# Antibody side chains at a carrier domain interface

The starting design was an antibody Fv modelled against a carrier domain-containing protein from Nocardioidaceae. All structures and binding effects described here were computed, and none was measured.

Target sequence: MTIDTTEATLDRVGEAITDVIGPDHSAGTLTADTLLFGSLPELDSLALVELITVLEDRFGFEMDEDDINAEVFESVGSLAEYVGAQLG

Starting heavy and light chains, each numbered sequentially: VH: EVQLVESGGGLVQPGGSLRLSCAASGFSRRLYIMHWVRQAPGKGLEWVASILAAIPSLSYADSVKGRFTISADTSKNTAYLQMNSLRAEDTAVYYCARNDYKRGSGRYRLYWGQGTLVTVSS VL: DIQMTQSPSSLSASVGDRVTITCRASQSIGNGLAWYQQKPGKAPKLLIYSASSLQSGVPSRFSGSRSGTDFTLTISSLQPEDFATYYCQQDYFLPWTFGQGTKVEIK

This is the structural model for those sequences.
């Protein structure tokens, strides 16, 4: 039974985002609906690469090159869903 | 083992165009960003443009925005800088650089090519 | 844009001297600071990444440190081959910004 891990994953992904772009970022309180790459100016291509590295390290997976795309990084929710699927 | 090779530099008149290439070999291609950085003769280093090819995501220095276009051809493992409307102040050695992820090394690693000279002169 | 203030602009030192070059960022960049060595006619060579991590193949006499937004490159015992220009670079955000360089001359 791992239902609560989805919510915990969302929180941990949000922490990783904040650690990468700083606590004073323009997105405010991060929720699953918060838009990310393309909508959040602090998350540029360098920050995105760092975020991937942080997520891989903290969650213990290696992101497939084909999964590095706009759909996965569209929102906090879509990223957390992806990360959760890698743990499964 | 890893190598970046720039090409396409030369002498061009103001208002002219050049296309620079950066051929990469020996890289994993797991996660990378390609950059162009230039250095005018006797001057320091200036970032020009970057591309994260997978998405893609492109960024430009204000000094070149609207005149230069960065692109990548992943099948050829090559990045490009199309330079239009060239000015004397664009004269520089142009380096390509590549951020590449290596597991266990912490963040990303940065590799540099040897540079290609662009001279913009009447 | 993050401004990198590098000092000194040049220095002269003898073989065996301890050399210190500093770089200050105009805002927090965490450990997102690299140090480069550049010799005439050559591409920049990465010495230190992430403020204090030594690049593979770089002699251990080179080291980097951070205190807040102040960063230091130290050469513990200067060698003749260390004659070069040194640059700091923040790689935390685009646009990348570089210090203006420090030319190190051997007496």
């Amino acid at each position: 039974m791992t239902i609560d891990t989805t919510e915990a994953t969302l929180d941990r992904v949000g922490e990783a985002i904040t650690d990468v772009i700083g606590p004073d970022h323009s997105a405010g309180t991060l929720t699953a609906d918060t838009l990310l790459f393309g909508s959040l100016p602090e998350l540029d291509s360098l920050a995105l690469v760092e975020l991937i590295t942080v997520l891989e390290d903290r969650f213990g997976f290696e992101m497939d090159e084909d999964d590095i795309n706009a759909e996965v990084f569209e929102s906090v929710g879509s990223l957390a869903e992806y990360v959760g699927a890698q743990l499964g | 083992e890893v190598q970046l090779v720039e090409s396409g530099g030369g002498l061009v008149q103001p208002g002219g165009s050049l296309r620079l290439s950066c051929a990469a070999s020996g890289f994993s291609r797991r996660l990378y960003i390609m950059h162009w950085v230039r250095q005018a003769p006797g001057k320091g280093l200036e970032w020009v443009a970057s591309i994260l090819a997978a998405i893609p995501s492109l960024s430009y220095a204000d000094s070149v925005k609207g005149r230069f276009t960065i692109s990548a051809d992943t099948s050829k493992n090559t990045a490009y800088l199309q330079m239009n409307s060239l000015r004397a102040e664009d004269t520089a050695v142009y380096y390509c650089a590549r951020n590449d992820y290596k597991r266990g090394s912490g963040r990303y690693r940065l590799y540099w090519g040897q540079g290609t000279l662009v001279t913009v002169s009447s | 844009d993050i401004q990198m203030t590098q000092s000194p602009s040049s220095l002269s030192a003898s073989v065996g001297d301890r050399v210190t070059i500093t770089c200050r960022a105009s805002q927090s960049i965490g450990n997102g600071l690299a140090w480069y060595q550049q010799k005439p006619g050559k591409a920049p060579k990465l010495l230190i990444y992430s403020a204090s991590s030594l690049q593979s193949g770089v002699p251990s006499r080179f080291s980097g440190s951070r205190s807040g937004t102040d960063f230091t490159l130290t050469i513990s015992s200067l060698q003749p081959e260390d004659f070069a220009t040194y640059y700091c670079q923040q790689d935390y955000f685009l646009p990348w910004t570089f210090g203006q360089g420090t030319k190190v001359e051997i007496k």

The Fv sat over the target's helical stretch from Ser45 to Glu56. Heavy Leu31, Ile33 and Leu52 covered its largely nonpolar face, while heavy Ala54, Ile55 and Ser57 reached the target loops carrying Phe37 and Ile68. Heavy Arg103 and Arg107 formed salt bridges with target Glu62 and Glu50, respectively. Light Leu94 and Trp96 rested against target Leu46.

## 1. Heavy I33V/G106R

The calculation favored heavy I33V/G106R over the starting design. In CDR-H1, the smaller Val33 kept the packing of Ile33 against target Ser45 and Leu46, but missed Val49. In CDR-H3, Gly106 had grazed target Thr53, and Arg106 found no stable partner. Elsewhere, heavy Ile55 reached target Phe73, and heavy Ser57 hydrogen-bonded to the backbone of target Ser45. Closer seating or added positive charge near an acidic target may have helped, but neither change was tested alone. Both were kept.

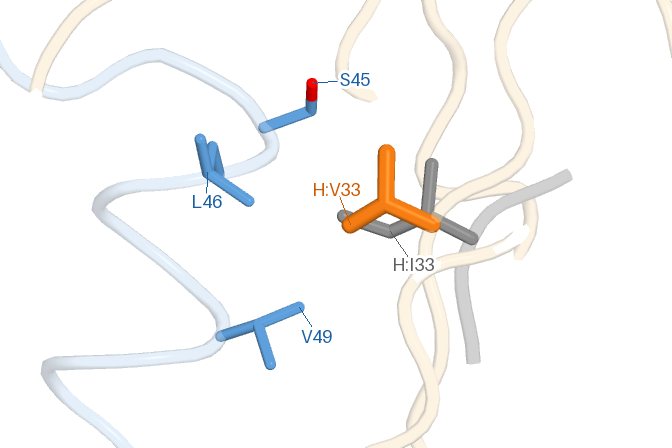
Heavy I33V beside target Ser45, Leu46 and Val49, with the old side chain in gray, the new one in orange and target residues in blue. In every panel, a dashed line is a polar contact in that particular model; the text follows the consensus of the predictions, so the two can differ.

## 2. Light F93S

Light F93S left predicted binding about level with the best design so far. Phe93 in CDR-L3 had only brushed target Val20, Ile21 and Asp44, and serine was similarly distant from Asp44 and Leu46. The aromatic ring apparently contributed little. The change was not adopted.

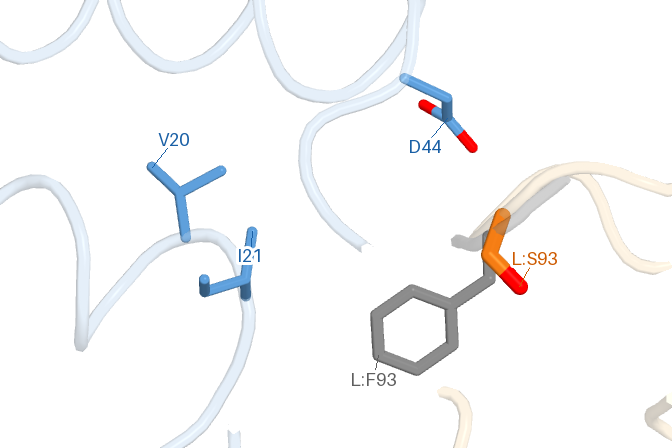
Light F93S with target Val20, Ile21 and Asp44.

## 3. Heavy S105N

The calculation was indifferent to heavy S105N. Ser105 in CDR-H3 had made marginal contact with target Thr53, and the longer asparagine made no lasting contact. Its amide seemed to lack a hydrogen-bond partner on the target, and serine stayed.

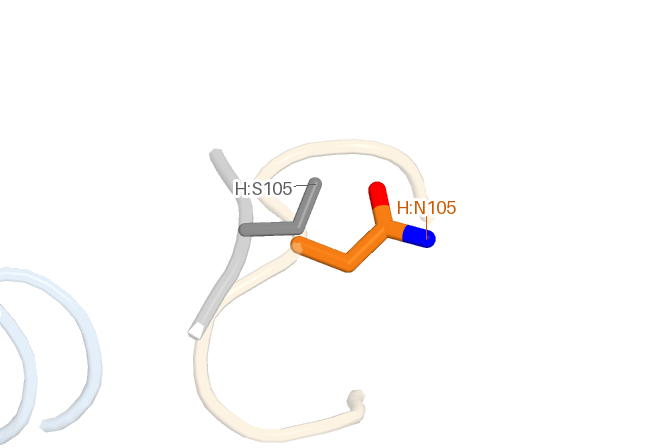
Heavy S105N, with no target residue near enough to draw.

## 4. Light G32Y

With light G32Y, predicted binding hardly moved. Gly32 in CDR-L1 had no regular target contact, whereas tyrosine reached far enough to hydrogen-bond to target Glu50. However, heavy Val33 lost its packing on target Leu46, which may have offset the new bond. Glycine was retained.

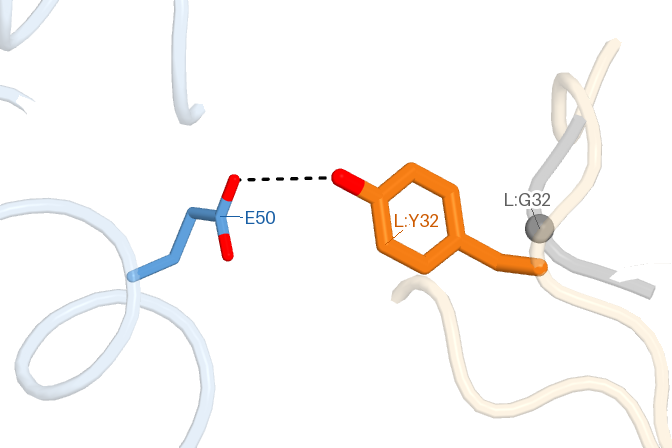
Light G32Y with target Glu50.

## 5. Light D91R

Light D91R was predicted to diminish binding. Aspartate and arginine at this CDR-L3 position both merely skimmed target Leu46, so the contacts did not explain the loss. A positive charge evidently did not help everywhere on the antibody, and the variant was dropped.

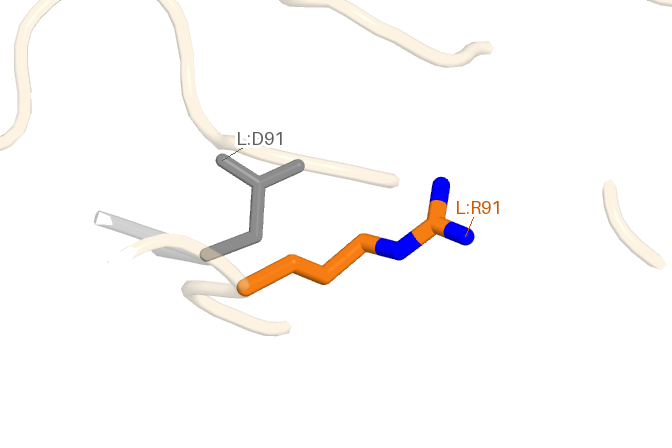
Light D91R, with no target residue within drawing range.

## 6. Light Y92R

One position along, light Y92R was predicted to boost binding. In the best design so far, Tyr92 lay only loosely against target Asp19 and Val20. Arginine hydrogen-bonded to the Val20 backbone and formed a salt bridge with target Glu50. Its long, positively charged side chain probably suited a site offering both backbone and carboxylate partners. This variant became the best design so far.

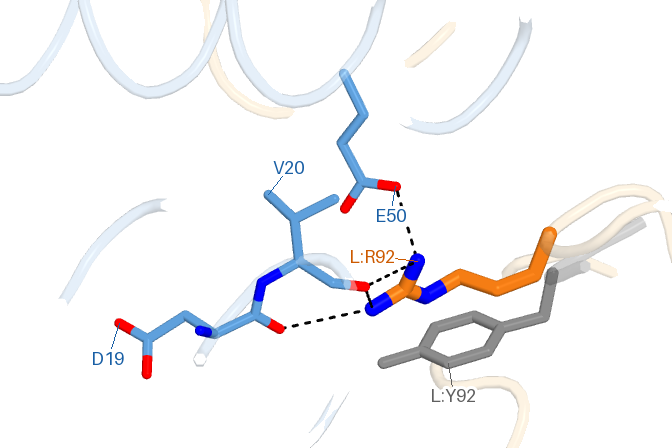
Light Y92R with target Asp19, Val20 and Glu50.

## 7. Heavy Y101L

Heavy Y101L was disfavored by the calculation. Tyr101 in CDR-H3 had packed against target Val49, but leucine only grazed Val49 and Thr53. Heavy Val33 also lost Val49, although heavy Leu31 gained target Ile68. The broad ring likely covered the helix in a way the shorter leucine could not, so tyrosine remained.

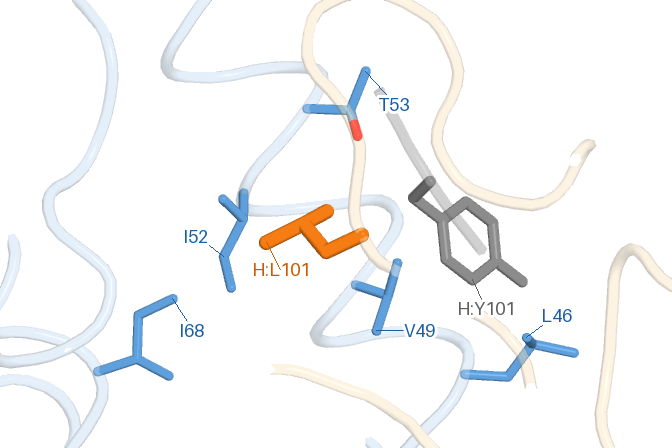
Heavy Y101L with target Leu46, Val49, Ile52, Thr53 and Ile68.

## 8. Heavy L52I/S57T

Heavy L52I/S57T was predicted to diminish binding sharply. In CDR-H2, Ile52 kept target Ser45 and Val49 but lost the contact Leu52 had made with Leu48. Thr57 gave up the serine's packing and backbone hydrogen bond at target Ser45.

The pose shifted. Light Arg92 gained the backbone of target Glu42 and a salt bridge with Asp44, while heavy Val33, His35 and Ala54 lost packing on target Ser45, Leu46 and Ile68, respectively. Both new side chains branch next to the backbone and may have fitted poorly, though their effects could not be separated. Neither was kept.

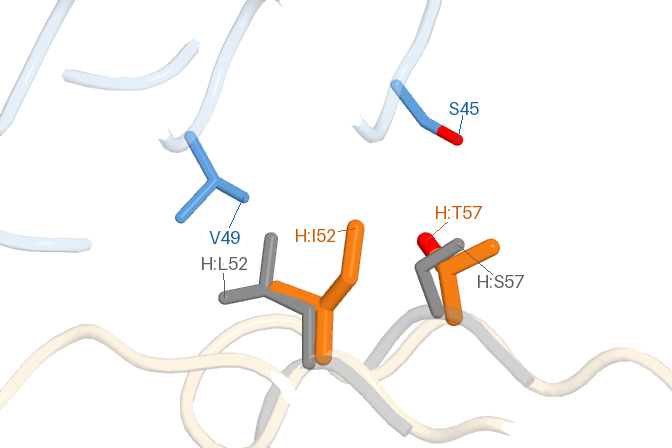
Heavy L52I/S57T with target Ser45 and Val49, the old binder laid onto the new pose.

## 9. Heavy I55T/S57V

The calculation disfavored heavy I55T/S57V. Ile55 had spanned target Phe37, Ile68, Asn69 and Phe73, whereas the smaller, more polar threonine held only Ile68. Val57 packed on target Phe37, Ser45 and Leu48 but could not form the serine's hydrogen bond. Heavy Ala54 lost target Ile68 and light Arg92 lost target Glu50, while heavy Arg30 paired with target Glu65. Thinner coverage of the nonpolar patch plausibly outweighed the gains, and the pair was discarded.

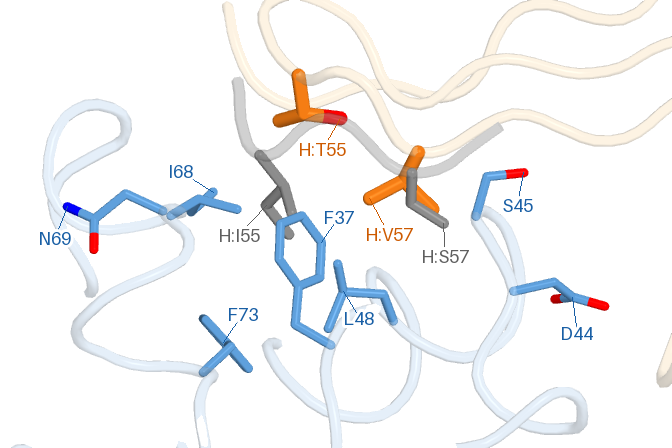
Heavy I55T/S57V with target residues including Phe37, Ser45, Leu48, Ile68 and Phe73.

## 10. Heavy L31T

Heavy L31T came out about even in the calculation, despite many altered contacts. Leu31 had packed on target Val49 and Ile52. Threonine instead hydrogen-bonded to Glu65 and packed against it and Ile68. Heavy Arg29 and Arg30 gained salt bridges with target Glu65 and Asp66, but heavy Val33 and His35 lost target Leu46, and light Arg92 lost target Glu50. Gains at the edge seemed to cancel losses at the center, and leucine stayed.

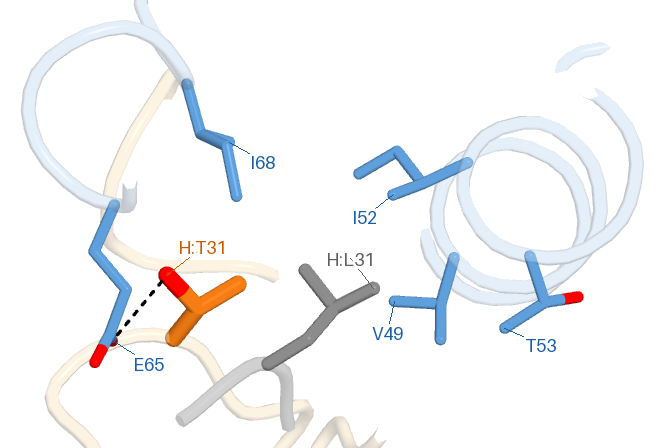
Heavy L31T with target Val49, Ile52, Thr53, Glu65 and Ile68.

## 11. Heavy I51L

Predicted binding was diminished by heavy I51L. Both side chains made only glancing contact with target Ser45, leaving no direct explanation. Isoleucine may have been supporting the shape of CDR-H2, and it was retained.

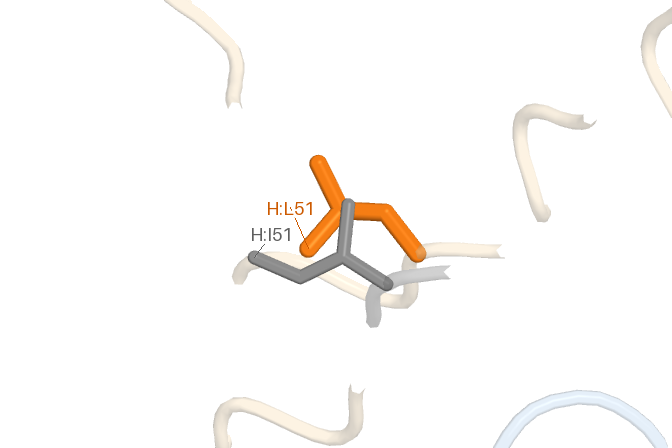
Heavy I51L, with no target residue close enough to show.

## 12. Heavy G104R

Heavy G104R made no clear difference to predicted binding. Gly104 in CDR-H3 had brushed target Thr53. Arginine came near target Asp57 without forming a salt bridge, suggesting that proximity to an acid was not enough. The change was set aside.

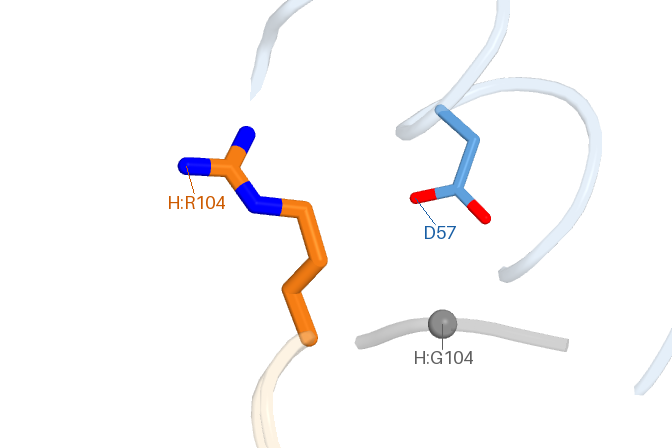
Heavy G104R with target Asp57, the old binder overlaid on the new pose.

## 13. Heavy I55V/S57E

Heavy I55V/S57E was strongly disfavored by the calculation. Shortening Ile55 to valine preserved contact with target Phe37 but lost Ile68, Asn69 and Phe73. Glu57 lost the serine's hydrogen bond and lay against target Phe37, Asp44 and Ser45, bringing like charges together. Heavy Val33 and Ala54 also lost packing, despite new contacts from heavy Arg29 and Leu31. Reduced coverage and repulsion from Asp44 could each have contributed. Neither change went forward.

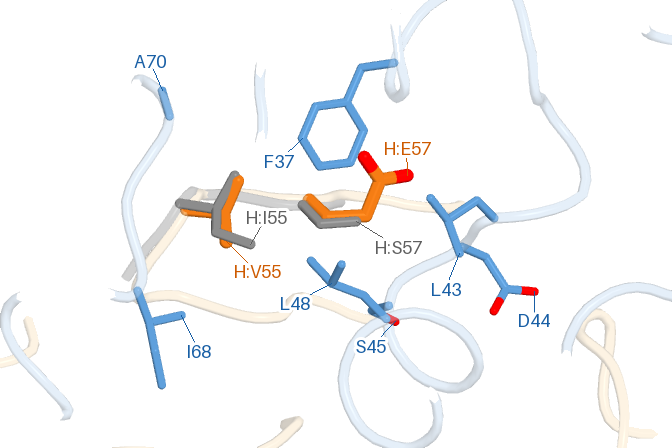
Heavy I55V/S57E with target residues including Phe37, Asp44, Ser45, Leu48 and Ile68.

## 14. Heavy Y32L/L52I

A large drop in predicted binding followed heavy Y32L/L52I. Tyr32 in CDR-H1 had not consistently touched the target, while Leu52 had packed on target Ser45, Leu48 and Val49. The variant could not be placed reliably, so its contacts were unknown. L52I had now appeared in two strongly disfavored pairs, which cast suspicion on it without isolating it. The variant was dropped.

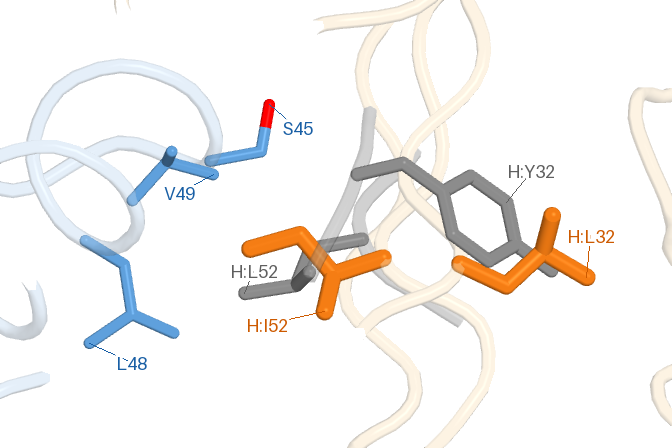
Heavy Y32L/L52I with target Ser45, Leu48 and Val49.

## 15. Heavy L52Y/S57L

Heavy L52Y/S57L was favored by the calculation. Tyr52 kept the leucine's contacts with target Ser45, Leu48 and Val49 and extended to Ile68. Leu57 traded the serine's hydrogen bond for packing across target Phe37, Asp44, Ser45 and Leu48. Heavy Tyr101 gained a hydrogen bond to target Glu50, and heavy Arg103 a salt bridge with target Glu56, although heavy His35, Ala54 and Ile55 each lost some packing.

Larger, uncharged side chains that branch farther from the backbone may have filled this surface better than those tried earlier. The credit belonged to the pair, which joined the best design so far.

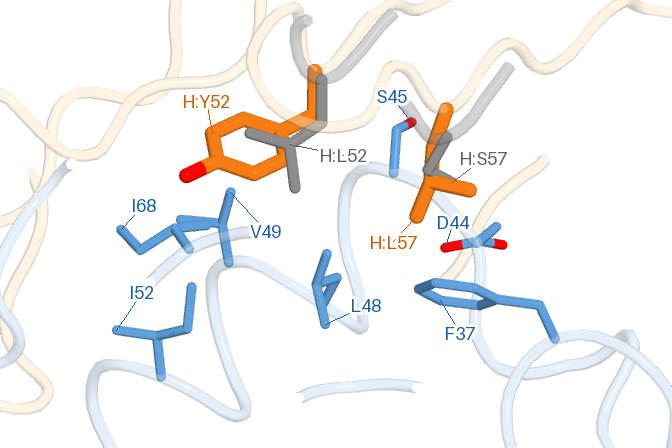
Heavy L52Y/S57L with target Phe37, Asp44, Ser45, Leu48, Val49, Ile52 and Ile68.

## 16. Light D91E/F93A

Light D91E/F93A was predicted to diminish binding. Both positions stayed at the fringe of the interface, near target Leu46. Elsewhere, heavy Tyr101 and Arg103 lost hydrogen bonds to target Glu50 and the Met63 backbone, while light Leu94 gained one to target Asp44 and heavy Arg30 moved from target Glu65 to Glu62. Since F93S had been neutral and D91R disfavored, replacing Asp91 was the likelier cause, though unproven. The pair was not kept.

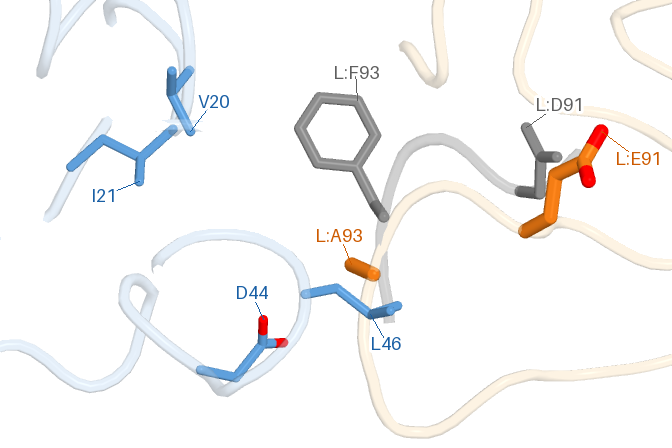
Light D91E/F93A with target Val20, Ile21, Asp44 and Leu46.

## 17. Heavy N99S

Heavy N99S was predicted to boost binding. Asparagine and serine at this CDR-H3 position both scarcely met target Leu46, so the effect was probably indirect. Heavy His35 regained its packing on Leu46, and heavy Arg30 left target Glu65 for a salt bridge with Glu62. Heavy Tyr101 lost its hydrogen bond to target Glu50, and heavy Arg103 its bridge to target Glu56. The smaller serine may have let neighboring side chains settle around Leu46. It was carried forward.

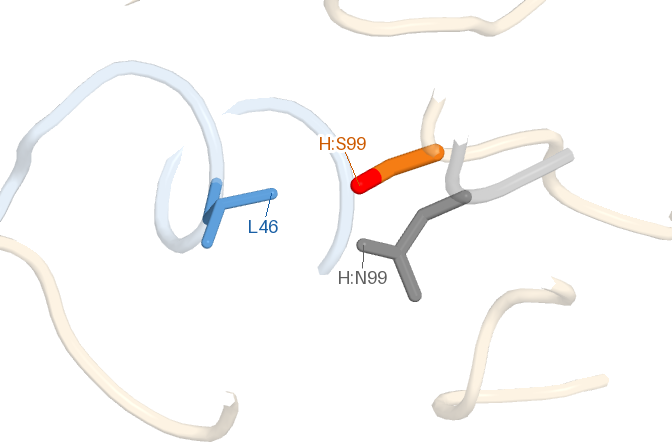
Heavy N99S with target Leu46.

## The final design and what the target asks for

The best design overall combined heavy I33V/L52Y/S57L/N99S/G106R with light Y92R. The calculation strongly favored it over the start, and its interface was predicted with confidence.

Final sequence: VH: EVQLVESGGGLVQPGGSLRLSCAASGFSRRLYVMHWVRQAPGKGLEWVASIYAAIPLLSYADSVKGRFTISADTSKNTAYLQMNSLRAEDTAVYYCARSDYKRGSRRYRLYWGQGTLVTVSS VL: DIQMTQSPSSLSASVGDRVTITCRASQSIGNGLAWYQQKPGKAPKLLIYSASSLQSGVPSRFSGSRSGTDFTLTISSLQPEDFATYYCQQDRFLPWTFGQGTKVEIK

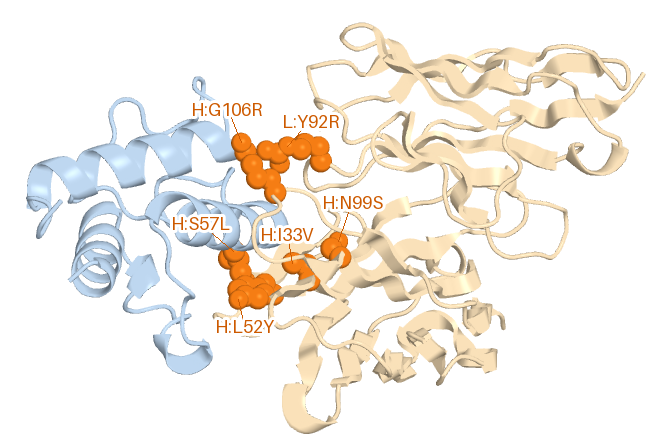
The final complex, with the target in pale blue, the binder in pale orange and side chains that differ from the start as orange spheres.

The predictions favored broad nonpolar coverage of the target helix and adjoining loops. Heavy Tyr52, Ile55 and Leu57 together covered target Phe37, Leu48 and Ile68, and the aromatic heavy Tyr101 lay across target Val49 and Thr53. Target Leu46 was enclosed by heavy Val33, His35 and Tyr108 and light Leu94 and Trp96, with a small serine preferred at heavy 99.

Around this core, the predictions favored arginines able to reach acidic partners. In the final model, light Arg92 paired with target Glu50, and heavy Arg30 with target Glu56 and Glu62. Heavy Arg106, initially unpaired, bridged to target Asp19 and Glu50, though it lay close to the like-charged target Arg58.

The predictions argued against replacing heavy Ile51, heavy Tyr101 or light Asp91 with the residues tried. On evidence from paired changes only, they also discouraged isoleucine at heavy 52, smaller side chains at heavy 55, and threonine, valine or glutamate at heavy 57. New polar contacts brought no predicted gain when central packing was lost with them.